# Fitting a minibinder to a cyanobacterial GUN4 domain

A loop of the target presents a tryptophan, whose broad ring offers both a surface for nonpolar contact and a hydrogen-bond donor. The target is a GUN4 domain-containing protein from Cyanophyceae, and its partner is an 88-residue minibinder.

Target sequence: MFQNLETLLKAGKWRNADLETWNLMLKLTKREQEGWLRLEDVKNFPRQELRKMDQLWVKYSNGKFGFSVQKQIWLELGGKLDGEYDWNTFTKLGDRVGWRKNGDWLSYNSYTFSTNALSGHLPADRMVGSDYSFLFSRL

Starting binder: MSKKAKKLLLKIFKELFEIDDGEEELEEKIEKAIENAPDYNSLWMLFVRNVQDFKDKPITPEKQEKLREKFFELVKEEIEDIEEEEEE

That tryptophan is Trp105. The binder's helix 3 runs past it and the target's Trp87 and Asp125, while helix 4 meets the target's Trp36, Tyr85 and Asp131. All structures and binding effects here are model predictions, not experimental findings. Each trial makes replacements in the baseline, the best binder so far, and only an improvement is carried forward.

## M45K and I59V

Q: What do M45K and I59V do?

A: The prediction is about level. In helix 3, Met45 rests against the target's Asp125, Arg126 and Met127. Lysine forms a salt bridge and backbone hydrogen bond with Asp125, with no evident net gain. Loop position 59 only grazes the target's Tyr85 either way.

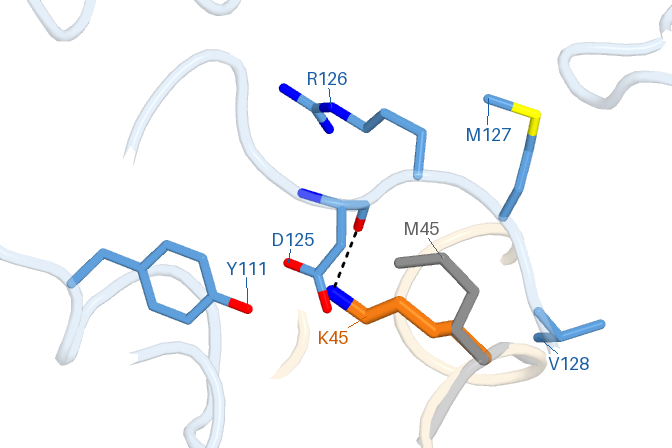
M45K, with the old side chain gray, the new one orange and target residues, including Asp125 and Arg126, blue. These views use one predicted model apiece and draw its polar contacts as dashes; the text follows the consensus of the predictions, so the two can differ.

## D39E, V48A and E69R

Q: How do D39E, V48A and E69R fare?

A: The score is essentially unchanged. Glu39 preserves the binder loop's salt bridge to the target's Arg126, while the smaller Ala48 nearly loses the target's Val128. Arg69 gains contact with the target's Trp36 and Arg38, but puts like charges together.

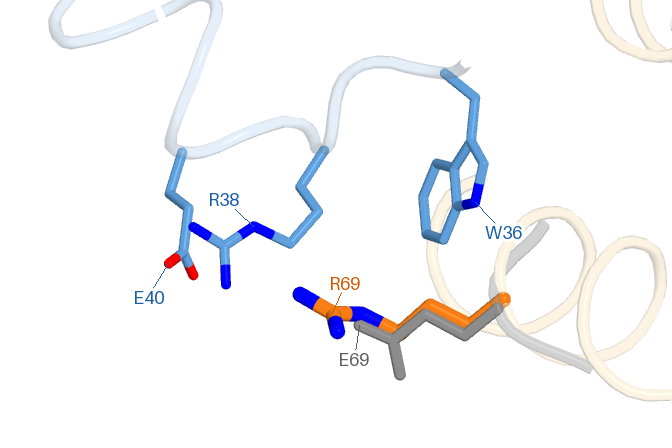
E69R beside target Trp36, Arg38 and Glu40.

## P38K, Q52K and F72M

Q: What follows from P38K, Q52K and F72M?

A: The design falls far behind in the prediction, with no reliable placement on the target. The original Pro38, Gln52 and Phe72 lie against the target's Tyr108, Trp87 and Trp36, respectively. We cannot tell which change matters most.

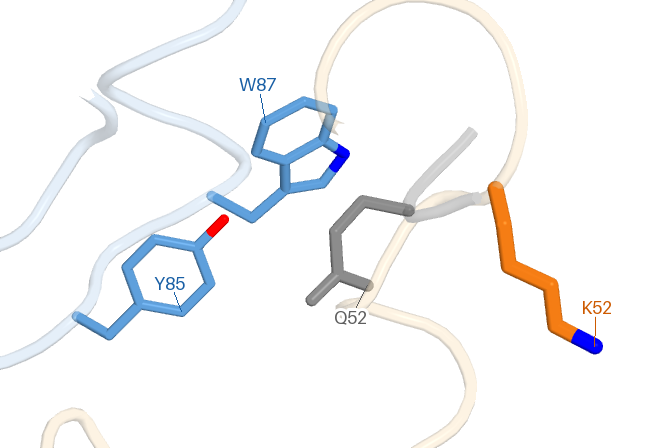
Q52K laid onto the earlier design's pose, near target Tyr85 and Trp87.

## N41I, L46Q and R68Y

Q: Where do N41I, L46Q and R68Y leave us?

A: The variant is inferior by the score. Gln46 adds hydrogen bonds to the target's Trp105 and Leu106 backbone. However, Ile41 cannot reproduce asparagine's bond to the target's Arg126 backbone, and Tyr68 gives up arginine's links to the target's Leu37 backbone and Asp131. The polar losses may outweigh the gains.

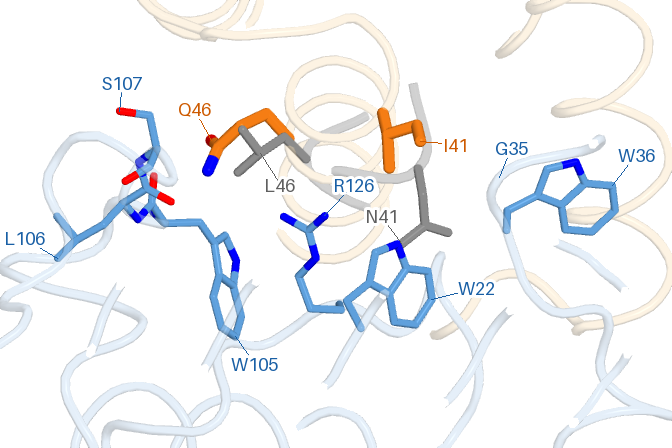
N41I and L46Q amid target Trp22, Gly35, Trp105, Leu106 and Arg126.

## M45R

Q: What about M45R alone?

A: It comes out ahead in the prediction and becomes the baseline. Where methionine only nestled against the target, arginine forms a salt bridge with Asp125 and hydrogen bonds to the Asp125 and Leu106 backbones. Lysine also paired with Asp125, so charge alone seems insufficient; arginine's longer reach and forked tip may be the difference.

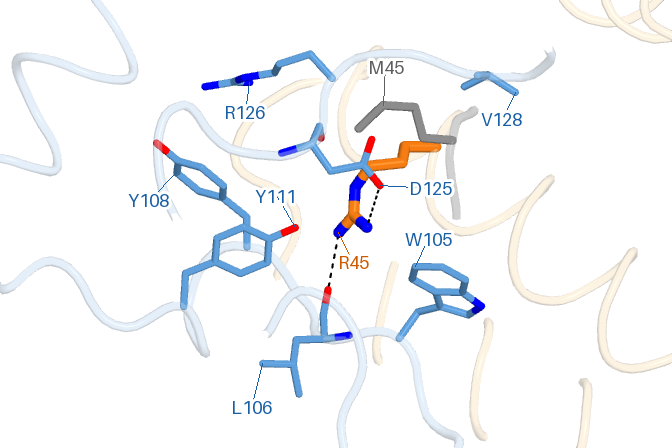
M45R near target Leu106, Asp125 and Arg126.

## L46K, R49Q and Q64F

Q: How does the binder take L46K, R49Q and Q64F?

A: Together they are expected to hurt. Lys46 trades leucine's snug contact with the target's Trp105 and Ser107 for backbone hydrogen bonds. Gln49 loses arginine's links to the target's Phe90, Asp125 and Met127. Phe64 touches the target's Tyr85 and Val128 but drops the hydrogen bond to Tyr85. No single cause is isolated.

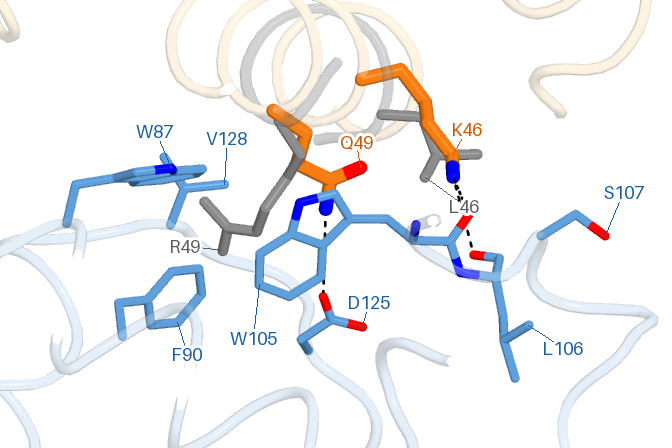
R49Q and L46K with target Trp87, Phe90, Trp105 and Asp125.

## D53K

Q: What happens when D53K reverses a charge?

A: The prediction hardly moves. In helix 3, Asp53 pairs with the target's Arg100 and hydrogen-bonds to Trp105. Lysine finds the target's Asp104 and Gly103 backbone instead. This loop offers partners of both signs, which may explain the tolerance.

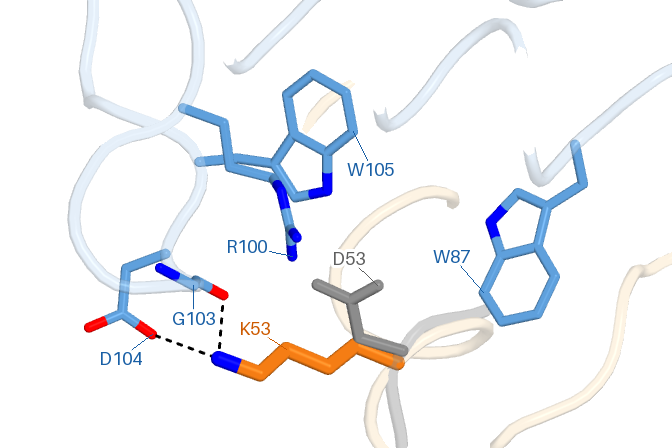
D53K among target Arg100, Gly103, Asp104 and Trp105.

## A33Y, W44M and F72W

Q: What comes of A33Y, W44M and F72W?

A: The result is far inferior by the score, and the model cannot dock it convincingly. Beforehand, Ala33 and Trp44 merely brush the target, whereas Phe72 leans on the target's Trp36. That casts suspicion on position 72, though the other changes could disturb the binder's fold.

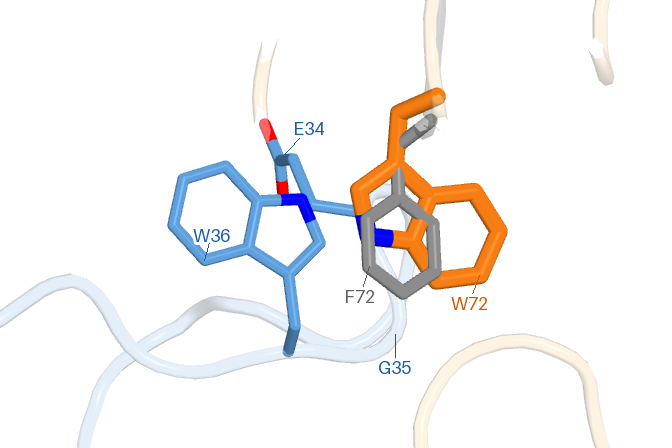
F72W beside target Glu34, Gly35 and Trp36.

## R49F and E69I

Q: Do R49F and E69I change the picture?

A: They roughly tie with the baseline in the prediction. Phe49 gives up arginine's polar links but stays among the target's Trp87, Phe90 and Trp105 and adds Val128, so ring contacts may compensate. Ile69 touches the target's Trp36, as glutamate does.

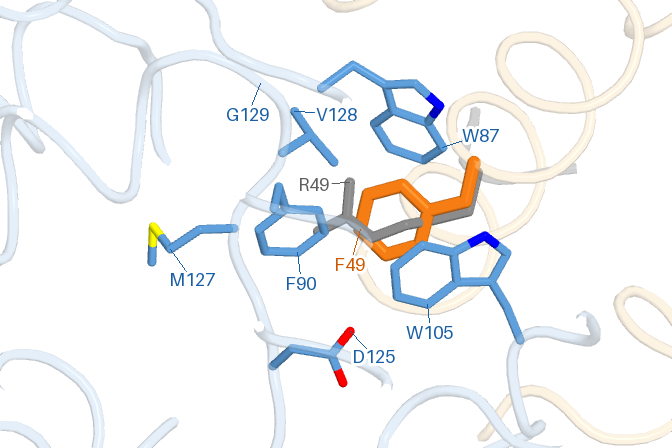
R49F with target Trp87, Phe90, Trp105, Asp125 and Val128.

## E65L

Q: What is the effect of E65L?

A: It is probably inferior by the score. In helix 4, Glu65 lies against the target's Arg38 and hydrogen-bonds to its Leu39 backbone. Leucine cannot make that bond and touches the target's Trp36 instead. The binder's Asn41 and Arg45 also lose hydrogen bonds, so any cost may not be purely local.

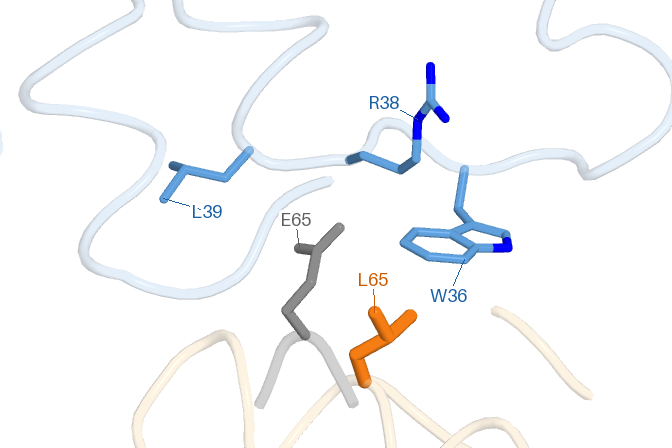
E65L near target Trp36, Arg38 and Leu39.

## D53P and F72L

Q: How do D53P and F72L turn out?

A: They are expected to hurt greatly, and no dependable complex emerges. Proline removes Asp53's polar group and may distort helix 3. Leucine removes the ring that Phe72 sets against the target's Trp36. Either could be responsible.

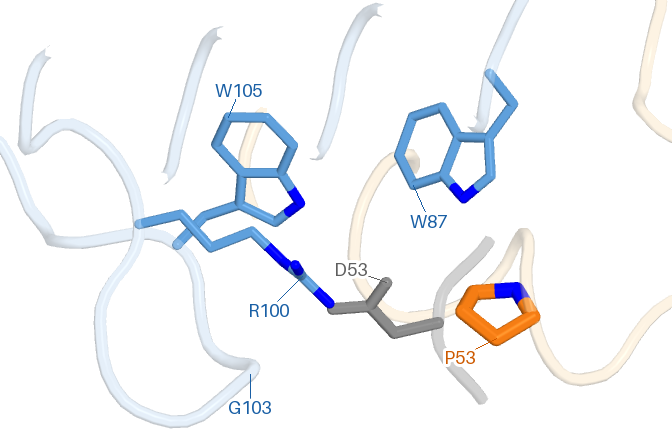
D53P near target Trp87, Arg100 and Trp105.

## Q52I, Q64M and F72L

Q: And Q52I with Q64M and F72L?

A: This set comes out far behind in the prediction. Both glutamines hydrogen-bond to the target's Tyr85, and neither replacement does: Ile52 retains only the target's Trp87, while Met64 meets Val128. Leu72 still reaches the target's Trp36, perhaps fitting it less well than a ring.

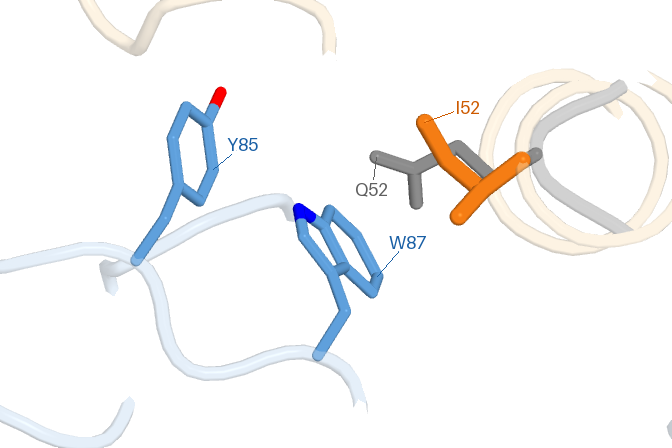
Q52I beside target Tyr85 and Trp87.

## K32S

Q: What does K32S do?

A: The score stays about where it is. Lys32, in helix 2, only skims the target's Ser107, and serine makes no lasting contact. There is apparently little to lose here.

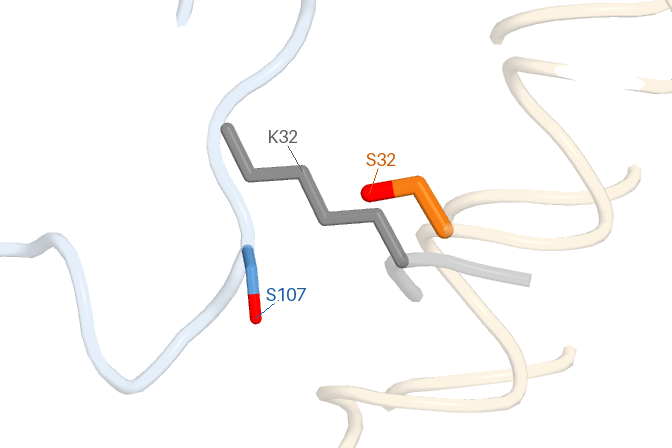
K32S near target Ser107.

## W44F and N50Y

Q: How do W44F and N50Y compare with the baseline?

A: The pair is superior by the score and is carried forward. Both helix 3 positions previously had only glancing contact. Now Phe44 settles against the target's Val128, and Tyr50 lies along its Trp105 while hydrogen-bonding to that residue's backbone. Better coverage plausibly helps, even though Arg45 loses its bond to the target's Leu106.

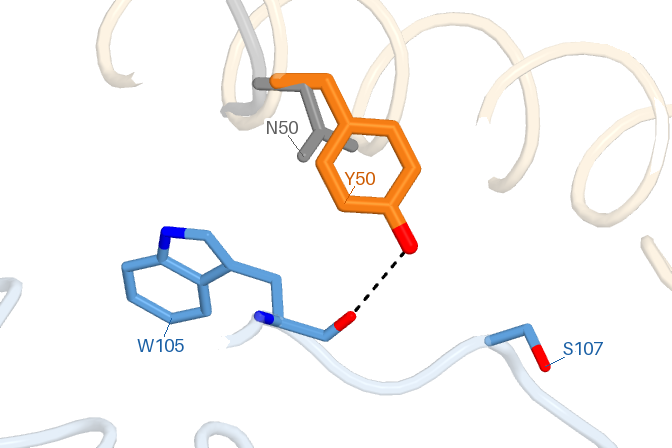
N50Y with target Trp105 and Ser107.

## P38I, Q64I and R68K

Q: What do we get from P38I, Q64I and R68K?

A: They come out ahead in the prediction, and all join the baseline. Ile38 keeps the target's Tyr108 but loses Leu19. Ile64 exchanges hydrogen bonds for nonpolar contact with the target's Tyr85, Val128 and Gly129. Lys68 preserves arginine's links to the target's Trp36, Leu37 and Asp131. The binder's Arg45 also regains its bond to the target's Leu106. Credit cannot be divided among the replacements.

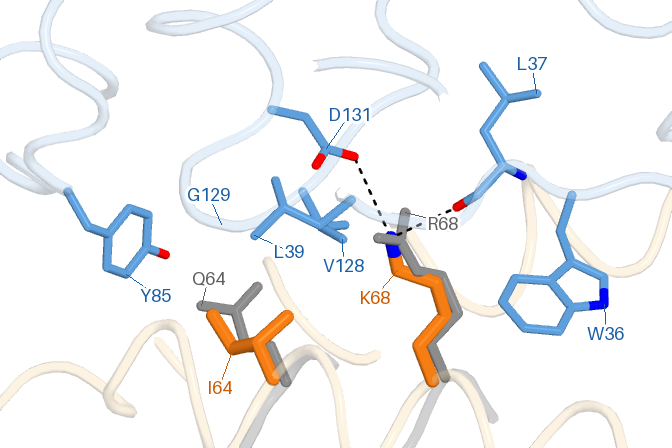
R68K and Q64I with target Trp36, Leu37, Tyr85, Val128 and Asp131.

## R49N, P58Q and P61I

Q: Where do R49N, P58Q and P61I land?

A: They land about level in the prediction. Asn49 keeps the target's Trp87 and Trp105 but loses Phe90, Asp125 and Met127. Gln58 lets go of the target's Trp87, while Ile61 adds Ser130 to its Tyr85 contact. The contacts do not explain why these losses cost so little.

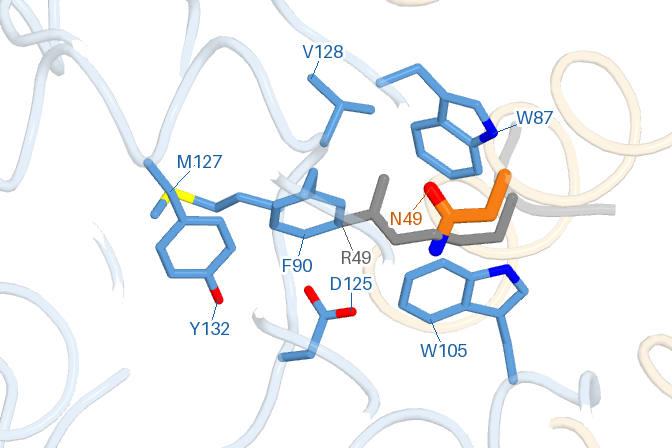
R49N among target Trp87, Phe90, Trp105 and Asp125.

## R49Y, Q52Y and K68Y

Q: What happens with R49Y, Q52Y and K68Y?

A: The design is far inferior by the score. Tyr49 and Tyr52 retain most of their predecessors' contacts, although the salt bridge from 49 becomes a hydrogen bond. Tyr68 loses the target's Asp131 and Leu37 backbone, as in the earlier unfavorable trial with this tyrosine. Position 68 may therefore need a positive charge.

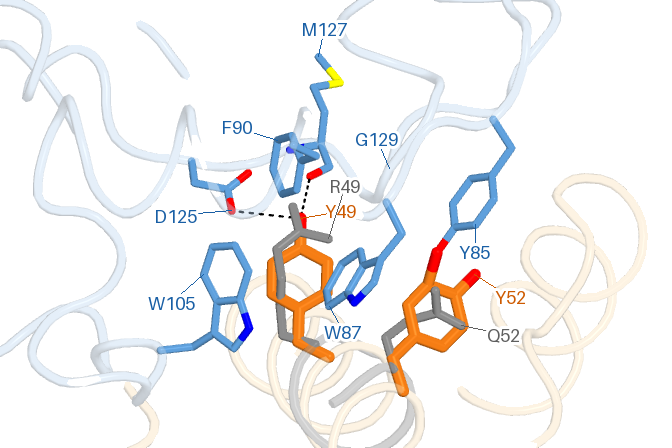
R49Y and Q52Y with target Tyr85, Trp87, Trp105 and Asp125.

## Y50S

Q: What does Y50S do alone?

A: It is expected to hurt. Serine keeps a hydroxyl but appears too short to reach the target's Trp105, losing both the ring contact and the backbone hydrogen bond. This isolates a predicted contribution from Tyr50.

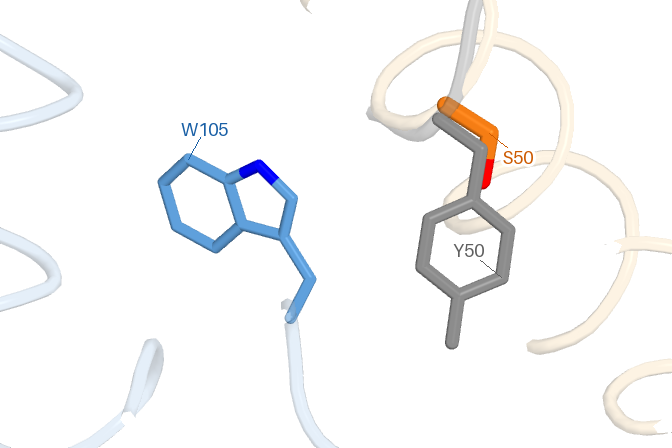
Y50S beside target Trp105.

## Q52L and F72I

Q: How do Q52L and F72I fare?

A: They fall far behind in the prediction. Leu52 still touches the target's Tyr85 and Trp87 but cannot hydrogen-bond to Tyr85, and Ile72 still touches Trp36. The binder's Asp39 and Asn41 also lose their links to the target's Arg126. Staying in contact is apparently not enough.

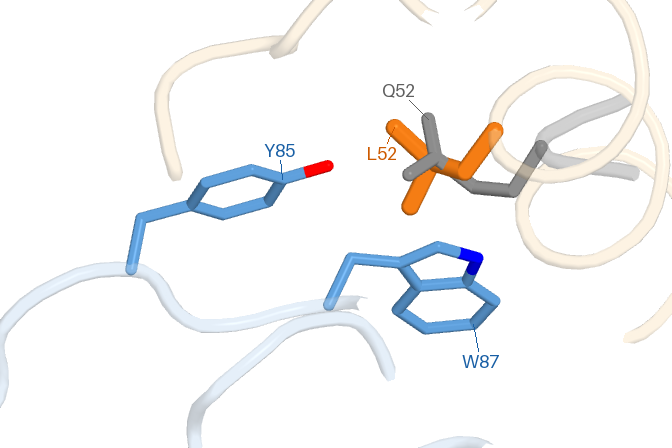
Q52L beside target Tyr85 and Trp87.

## What this target wants

The best design carries P38I, W44F, M45R, N50Y, Q64I and R68K. It is far superior to the start by the score, with a confidently predicted interface.

Final binder: MSKKAKKLLLKIFKELFEIDDGEEELEEKIEKAIENAIDYNSLFRLFVRYVQDFKDKPITPEKIEKLKEKFFELVKEEIEDIEEEEEE

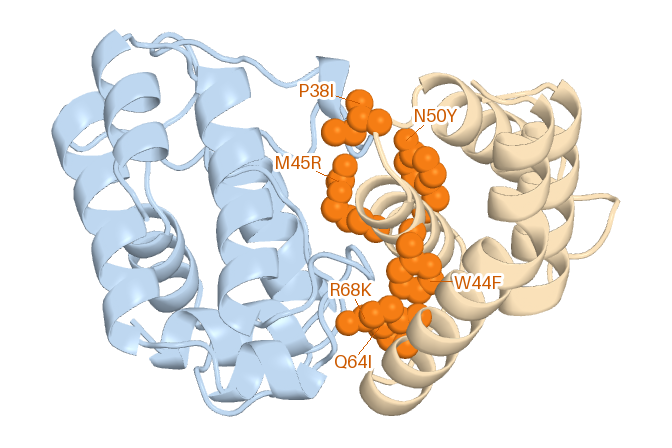
The final complex, with the target pale blue, the binder pale orange and side chains that differ from the start as orange spheres.

In helix 3, the predictions favor arginine at 45 for the target's Asp125 and nearby backbone, and tyrosine at 50 for its Trp105. These have the support of single replacements. In helix 4, they favor a positive side chain at 68 for the target's Asp131 and, less certainly, glutamate at 65 for its Leu39 backbone. Nonpolar Phe44 and Ile64 appear to suit the target's Val128, though each arrived with other changes.

The predictions also favor keeping Phe72 against the target's Trp36 and Gln52 beside its Tyr85 and Trp87. Every trial altering either falls far behind, but neither is changed alone. Binder positions 32, 49, 53 and 69 tolerate some variety. The choices to avoid are serine at 50, tyrosine at 68 and, tentatively, proline at 53 or nonpolar replacements that strip the hydrogen bonds from 41 and 65.